Substitutions in an antibody Fv against a Streptomyces DUF7848 domain-containing protein

The Fv covered a loop of the target, a DUF7848 domain-containing protein from Streptomyces, together with parts of the neighbouring strands and a helix. All structures and effects on binding were computed rather than measured, and are at best reasonable guesses.

Target sequence: MKTVIRSKEWVSEPDPGRAAAPASRRMVCDMCGEASPKSALLEAAQTWQLQHAAADPTHHSYTEVTTRPWRARTNGPA

Starting Fv: VH: EVKLVESGPELKKPGETVKISCKASGFEFEEHNMNWVKQAPGKGLKWMGWIITAIGKPTYADDFKGRFAFSLETSASTAYLQINNLKNEDTATYFCARFMLRRRGDSYWGQGTTLTVSS VL: DIVMTQAPATLSVTPGDRVSLSCRASQSVGKHLYWYQQKSHESPRLLLKYASERFSGIPSRFSGSGSGSDFTLTINSVEPEDVGMYYCQNYQNMRITFGGGTKLEIK

Modelled complex:
């Protein structure tokens, strides 16, 4: 995303991976509040979700939570 | 070994605020919700609500909507119960607990925090 | 709103007695019913899960039965260490409800 704030062009972008952690993902059961372990892989969270639902079929609603590092920088010269 | 360790006893006056802590260890804090339970002297257990630790979302039982707030310090694996504008009827033992909501799981309770509210 | 009603409120017994504690839900909870024991000045501990399954380390004298809205905790041969409060607990509709409790005491 690019925009102008206080006469400078600002850029919002994903952090290219210096000291930033990779994206992490969880599934959170909306019915009981239990959550999958953090993982970079959505498939791992989905596997947990399906195992959780199989153990209790009334737990059918989930929220995906994703955390990703981002950075803001200026384009020079502004 | 799963442990829930609550803060020590509190003596307060009506109108004051108290904040009770529950420090968790031996499990992944963000994978399990944290419940709060009130037990007035000589009375039964009353569920106050829970907080979904993965996202910090509280749910309060109807009798505990208002003066009660659940919060977290995730980096310290700690849940908090805050009671504002204390009343004499808030005198009770307060437990944090991780409940069995599924067929395969465990139930763990803190040791309880005794709160006395008196003028 | 689910109301959990426990009976009797107090049960006075002699060691060795077979006793039954009742828990009734105001609407069906299936098998989502849990039994807890709380001894004086202690935190509650889980006895039975899913109406009838003993939790790890719970003596075989404790058993549970029922489904839907009527549940029973049975202690086949009461021991002096069983003195305390017994609570049923359910989970339904994102709410947890405890019964009022049954006090078990020795005559």

HC and LC mark residues of the binder's heavy and light chains, numbered sequentially along each chain.

(1) HC E31->L/I52->L weakened predicted binding relative to the starting design. In CDR-H1, HC E31 had made a backbone-to-backbone hydrogen bond with target A35 and rested on P37, while HC I52 in CDR-H2 lay against target G33. The candidate could not be placed reliably on the target, so neither leucine could be assessed, and the starting design remained the current lead.

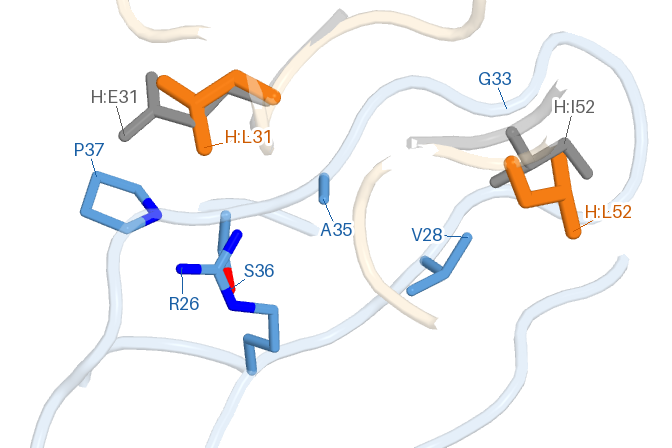
HC E31->L/I52->L near target G33, A35 and P37, with old side chains gray, new ones orange and target residues blue. These views use one predicted model apiece and draw its polar contacts as dashes; the text goes by what most predictions agree on, which may be fewer bonds.

(2) Predicted affinity decreased with HC N33->I/W50->Y. Both original residues had engaged target C32, HC N33 by a hydrogen bond to its backbone and HC W50 by packing. Isoleucine cannot form a side-chain hydrogen bond and tyrosine offers a smaller ring, but without a dependable modelled complex these remained only possible causes. The pair was dropped.

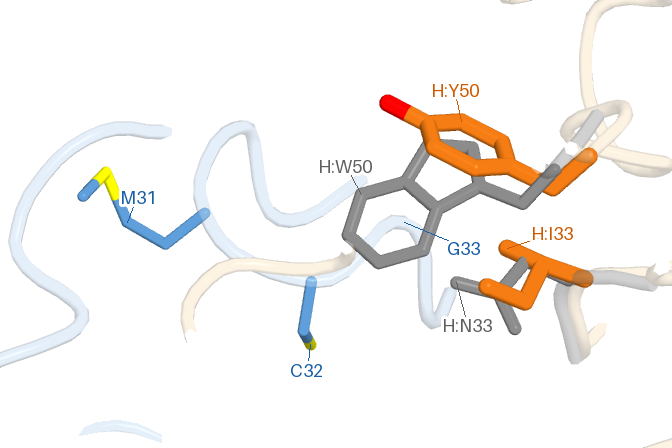
HC N33->I/W50->Y beside target M31, C32 and G33.

(3) HC R102->S/LC M94->R gave a predicted gain and became the current lead. In CDR-H3, serine gave up the arginine's salt bridge to target E34 and its contacts with target H52, and only grazed D56 and H59. In CDR-L3, the new arginine packed against target M31, which methionine had merely brushed. HC N33 also settled onto target G33, while HC E30 lost its salt bridge to target R26. Closer packing on the loop may have outweighed the polar losses.

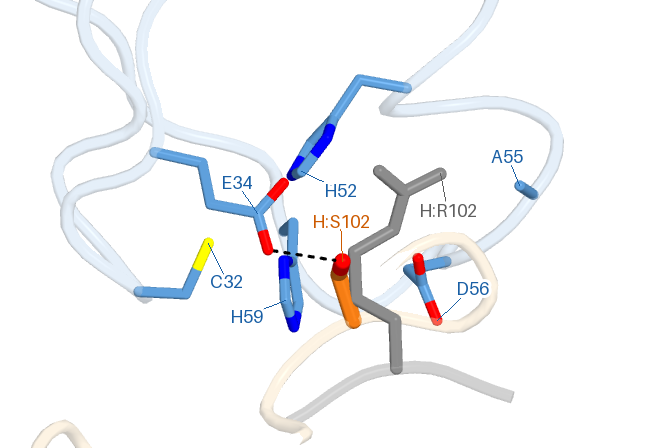
HC R102->S with target E34, H52, D56 and H59.

(4) The candidate carrying HC A54->G/I55->V was predicted to bind much more weakly and was discarded. Both CDR-H2 residues had skimmed the target strands. Glycine lost faint contact with target V28 and A35, yet valine packed against target V65 and HC I52 reached target V28. The contacts did not explain so large a loss, although glycine may have loosened the CDR.

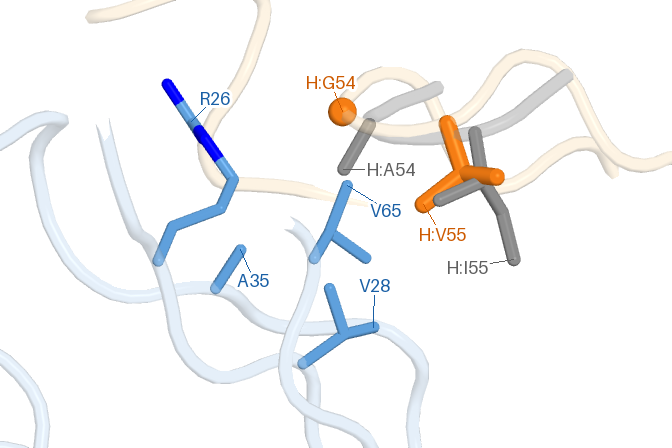
HC A54->G/I55->V facing target R26, V28, A35 and V65.

(5) HC E31->V/LC R94->L brought a large predicted loss, leaving the current lead unchanged. HC E31 had held target A35 and P37, and LC R94 had lain against target M31. With shorter, nonpolar side chains at both sites, no credible binding arrangement emerged, and the loss could not be assigned to either.

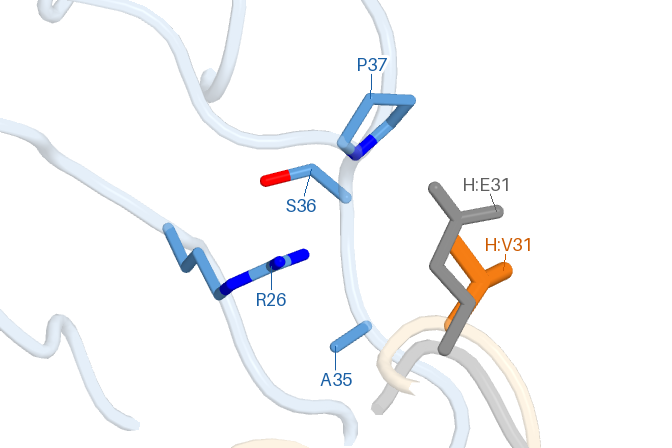
HC E31->V near target R26, A35, S36 and P37.

(6) Predicted affinity increased with HC E31->R/G105->S, and both were carried forward. Arginine kept the backbone pairing with target A35, added hydrogen bonding to that backbone, and lay along S36 as well as P37. HC S105 packed against target E34, where glycine had made no lasting contact, and HC R103 and R104 reached target D56 and A55. This broader coverage apparently offset the like charge of nearby target R26 and several lost contacts, including the salt bridge from HC E30 to target K38.

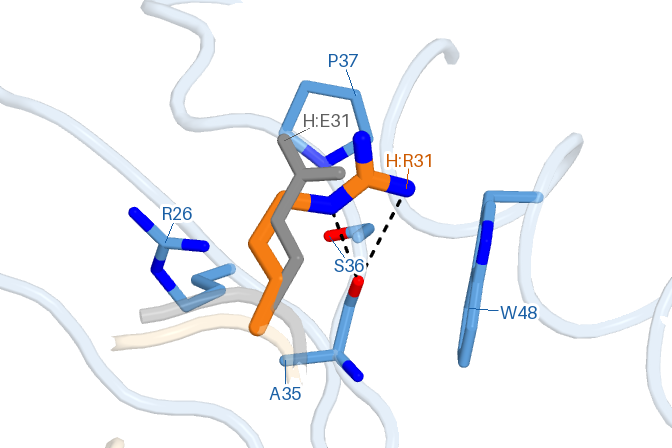
HC E31->R with target R26, A35, S36, P37 and W48.

(7) HC I55->L/LC H32->T left predicted binding about the same and was not adopted. Leucine packed against target V28 and T63, where isoleucine had only grazed V28 and V65. In CDR-L1, threonine lost the histidine's faint contact with target T58. The effects were either small or cancelled each other.

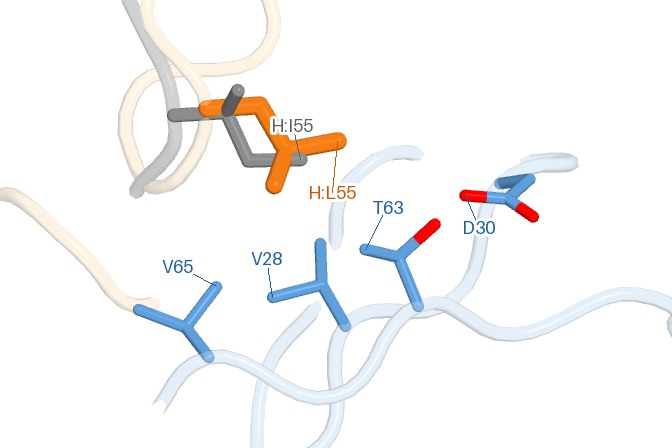
HC I55->L beside target V28, T63 and V65.

(8) With HC R31->G/I52->T, predicted affinity was far lower, and the current lead stood. Glycine preserved the backbone pairing with target A35 but had no side chain to cover S36 and P37. Threonine scarcely reached target G33, against which isoleucine had packed. HC H32 also lost hold of target E34, and HC W50 of target C32. Thinner packing along the loop was a plausible cause, despite a restored salt bridge from HC E30 to target K38.

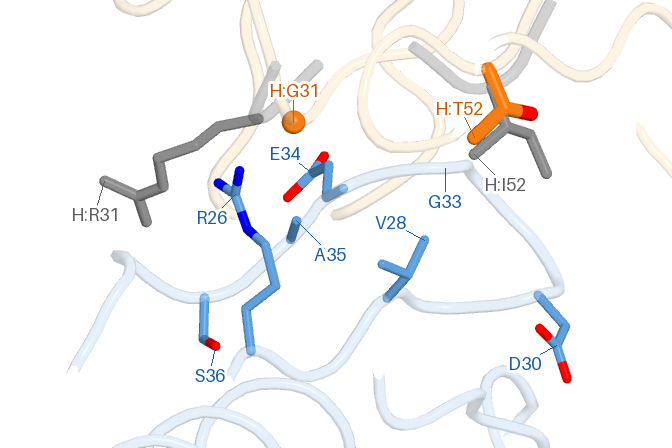
HC R31->G/I52->T near target V28, G33, A35 and S36.

(9) Predicted binding was weaker after HC L101->I/R103->Y, so neither was kept. Isoleucine still packed against target C32, but the backbone hydrogen bond to target H59 disappeared. Tyrosine only brushed target A55, whereas arginine had packed against D56 and bonded to it through its own backbone. These backbone losses suggested that CDR-H3 had shifted.

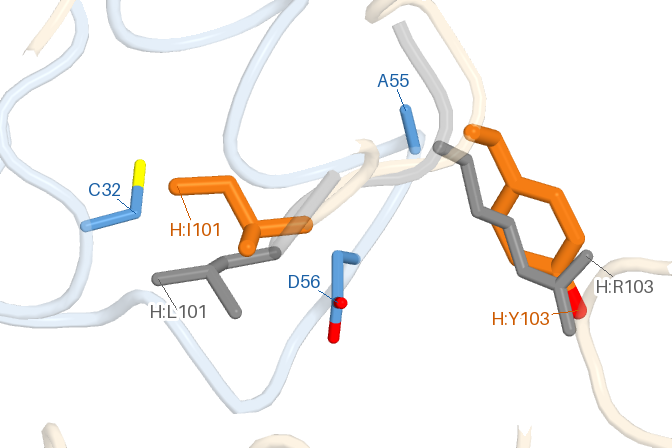
HC L101->I/R103->Y with target C32, A55 and D56.

(10) The candidate with HC H32->Y/LC Y91->F was predicted to bind more tightly and became the current lead. HC Y32 kept the histidine's packing against target E34 without its hydrogen bond, and HC S102 now bonded to that glutamate. Lacking a hydroxyl, LC F91 exchanged a hydrogen bond to the target M31 backbone for packing against C32. A more nonpolar setting for the cysteine may have helped, though neither substitution was tested alone.

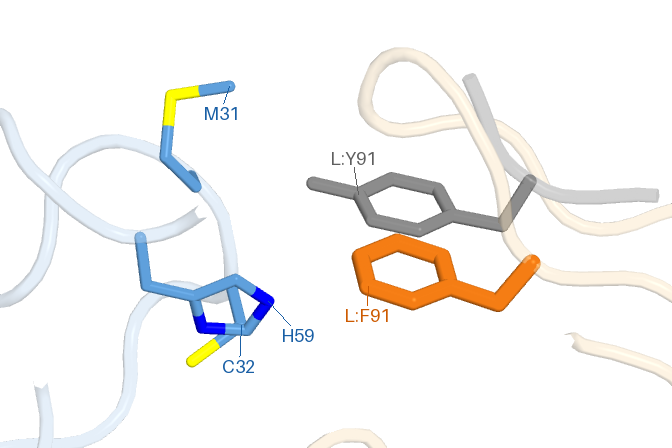
LC Y91->F beside target M31, C32 and H59.

(11) HC N33->S/I55->L made no appreciable difference to predicted affinity and was set aside. Serine retained the hydrogen bond to the target C32 backbone but lost the packing against G33. Leucine replaced a glancing contact with target V65 by packing against V28 and T63, while HC R104 lost target Q51 and A55. Gains on the strands may have balanced losses elsewhere.

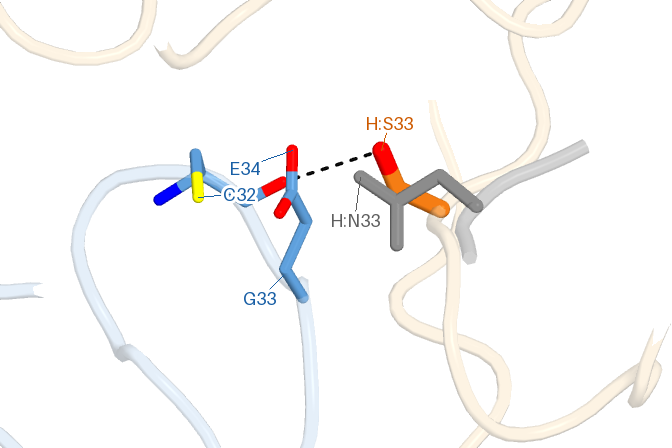
HC N33->S near target C32, G33 and E34.

(12) Predicted binding held steady with HC N33->S/LC I96->V, and the current lead was retained. Serine again kept the bond to target C32 and lost G33, while neither residue at LC 96 made lasting contact with the target. Together with candidate 11, this suggested that the hydrogen bond mattered more at HC 33 than the extra packing.

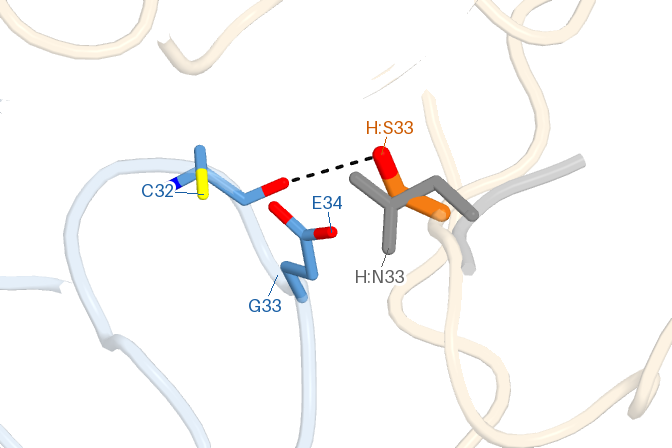
HC N33->S against target loop residues C32, G33 and E34.

(13) HC E28->D/G56->D produced neither a predicted gain nor a loss and was not kept. The shorter aspartate at HC 28 preserved the salt bridge to target R26 but not the hydrogen bond to the K38 backbone. HC E30 gained a salt bridge with that lysine, perhaps compensating. HC 56 had no stable target contact before or after.

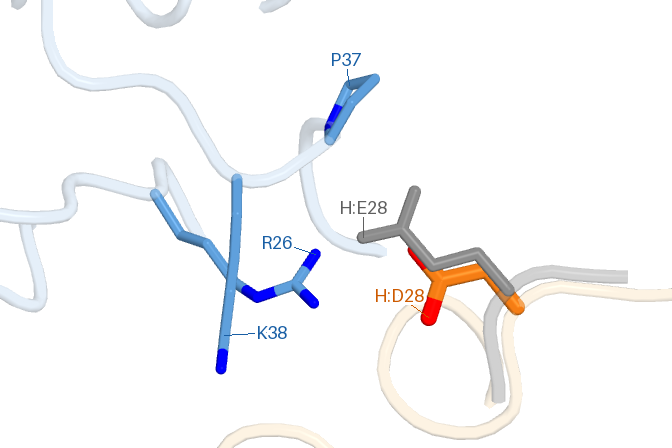
HC E28->D with target R26, P37 and K38.

(14) For HC E28->D/I55->L, predicted affinity was about level with that of the current lead, which stayed in place. Aspartate again paired with target R26 and lost the K38 backbone, suggesting that charge counted for more than length. Leucine packed against target V28 where isoleucine had brushed V65, without evident benefit.

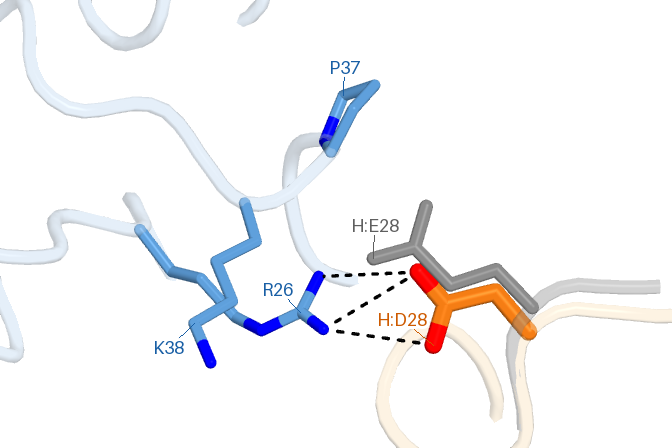
HC E28->D facing target R26, P37 and K38.

(15) HC I55->L/LC N93->G left predicted binding essentially unchanged and was not carried forward. Leucine once more traded slight contact with target V65 for packing against V28, and LC 93 did not engage the target in either form. Across its pairings, leucine at HC 55 thus appeared tolerated but of no advantage.

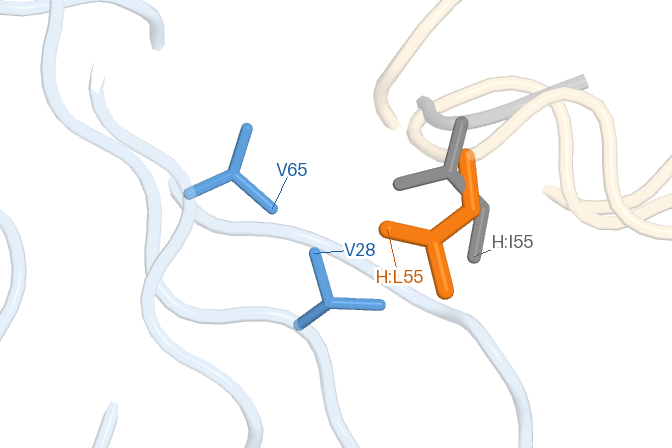
HC I55->L near target V28 and V65.

(16) Predicted affinity decreased sharply with HC Y32->P/LC Y50->L, and the pair was rejected. Proline lost the aromatic packing against target E34 and only grazed G33. In CDR-L2, leucine lost a marginal contact with target D56, and HC R104 no longer bonded to target Q51. Uncovering target E34 or constraining the CDR-H1 backbone could explain the result, though an LC contribution was not excluded.

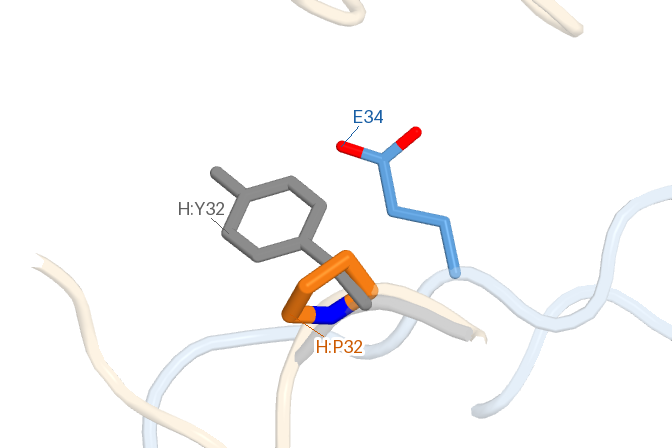
HC Y32->P beside target E34.

Candidate 10 was the best design overall, combining HC E31->R/H32->Y/R102->S/G105->S with LC Y91->F/M94->R. Its predicted binding was far stronger than that of the starting Fv, and its interface was modelled with moderate confidence.

Final Fv: VH: EVKLVESGPELKKPGETVKISCKASGFEFERYNMNWVKQAPGKGLKWMGWIITAIGKPTYADDFKGRFAFSLETSASTAYLQINNLKNEDTATYFCARFMLSRRSDSYWGQGTTLTVSS VL: DIVMTQAPATLSVTPGDRVSLSCRASQSVGKHLYWYQQKSHESPRLLLKYASERFSGIPSRFSGSGSGSDFTLTINSVEPEDVGMYYCQNFQNRRITFGGGTKLEIK

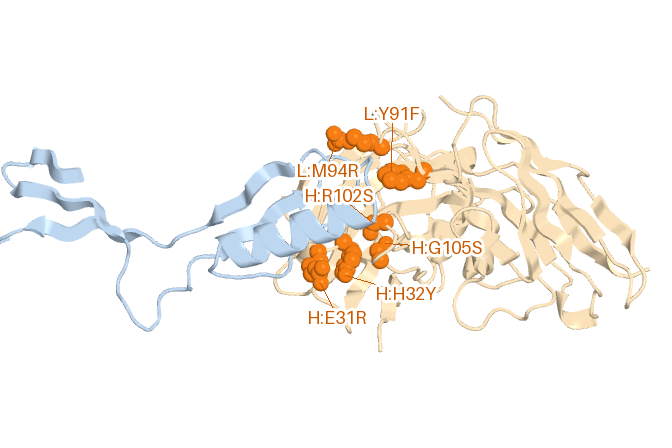
The final complex, with the target pale blue, the binder pale orange and side chains that differ from the start as orange spheres.

The predictions favored close coverage of the target loop from D30 to K38. Target C32 and G33 were suited by bulky nonpolar side chains, supplied by HC W50, I52 and L101 and LC F91, with a small hydrogen-bonding residue, asparagine or serine, at HC 33. Target E34 was met by an aromatic ring at HC 32 and serine hydroxyls at HC 102 and 105, with no need for a salt bridge. Long arginines at HC 31 and LC 94 combined packing with hydrogen bonds to the loop backbone. At the edges, acidic HC 28 and 30 paired with target R26, and HC R103 and R104 covered target Q51, A55 and D56.

The predictions disfavored candidates with leucine, valine or glycine at HC 31, proline at HC 32 or glycine at HC 54, and those that replaced the nonpolar HC residues around target C32 and G33. Extra packing against the target strands from HC 55 brought no predicted gain. Because substitutions were always made in pairs, these preferences at single positions remain inferences.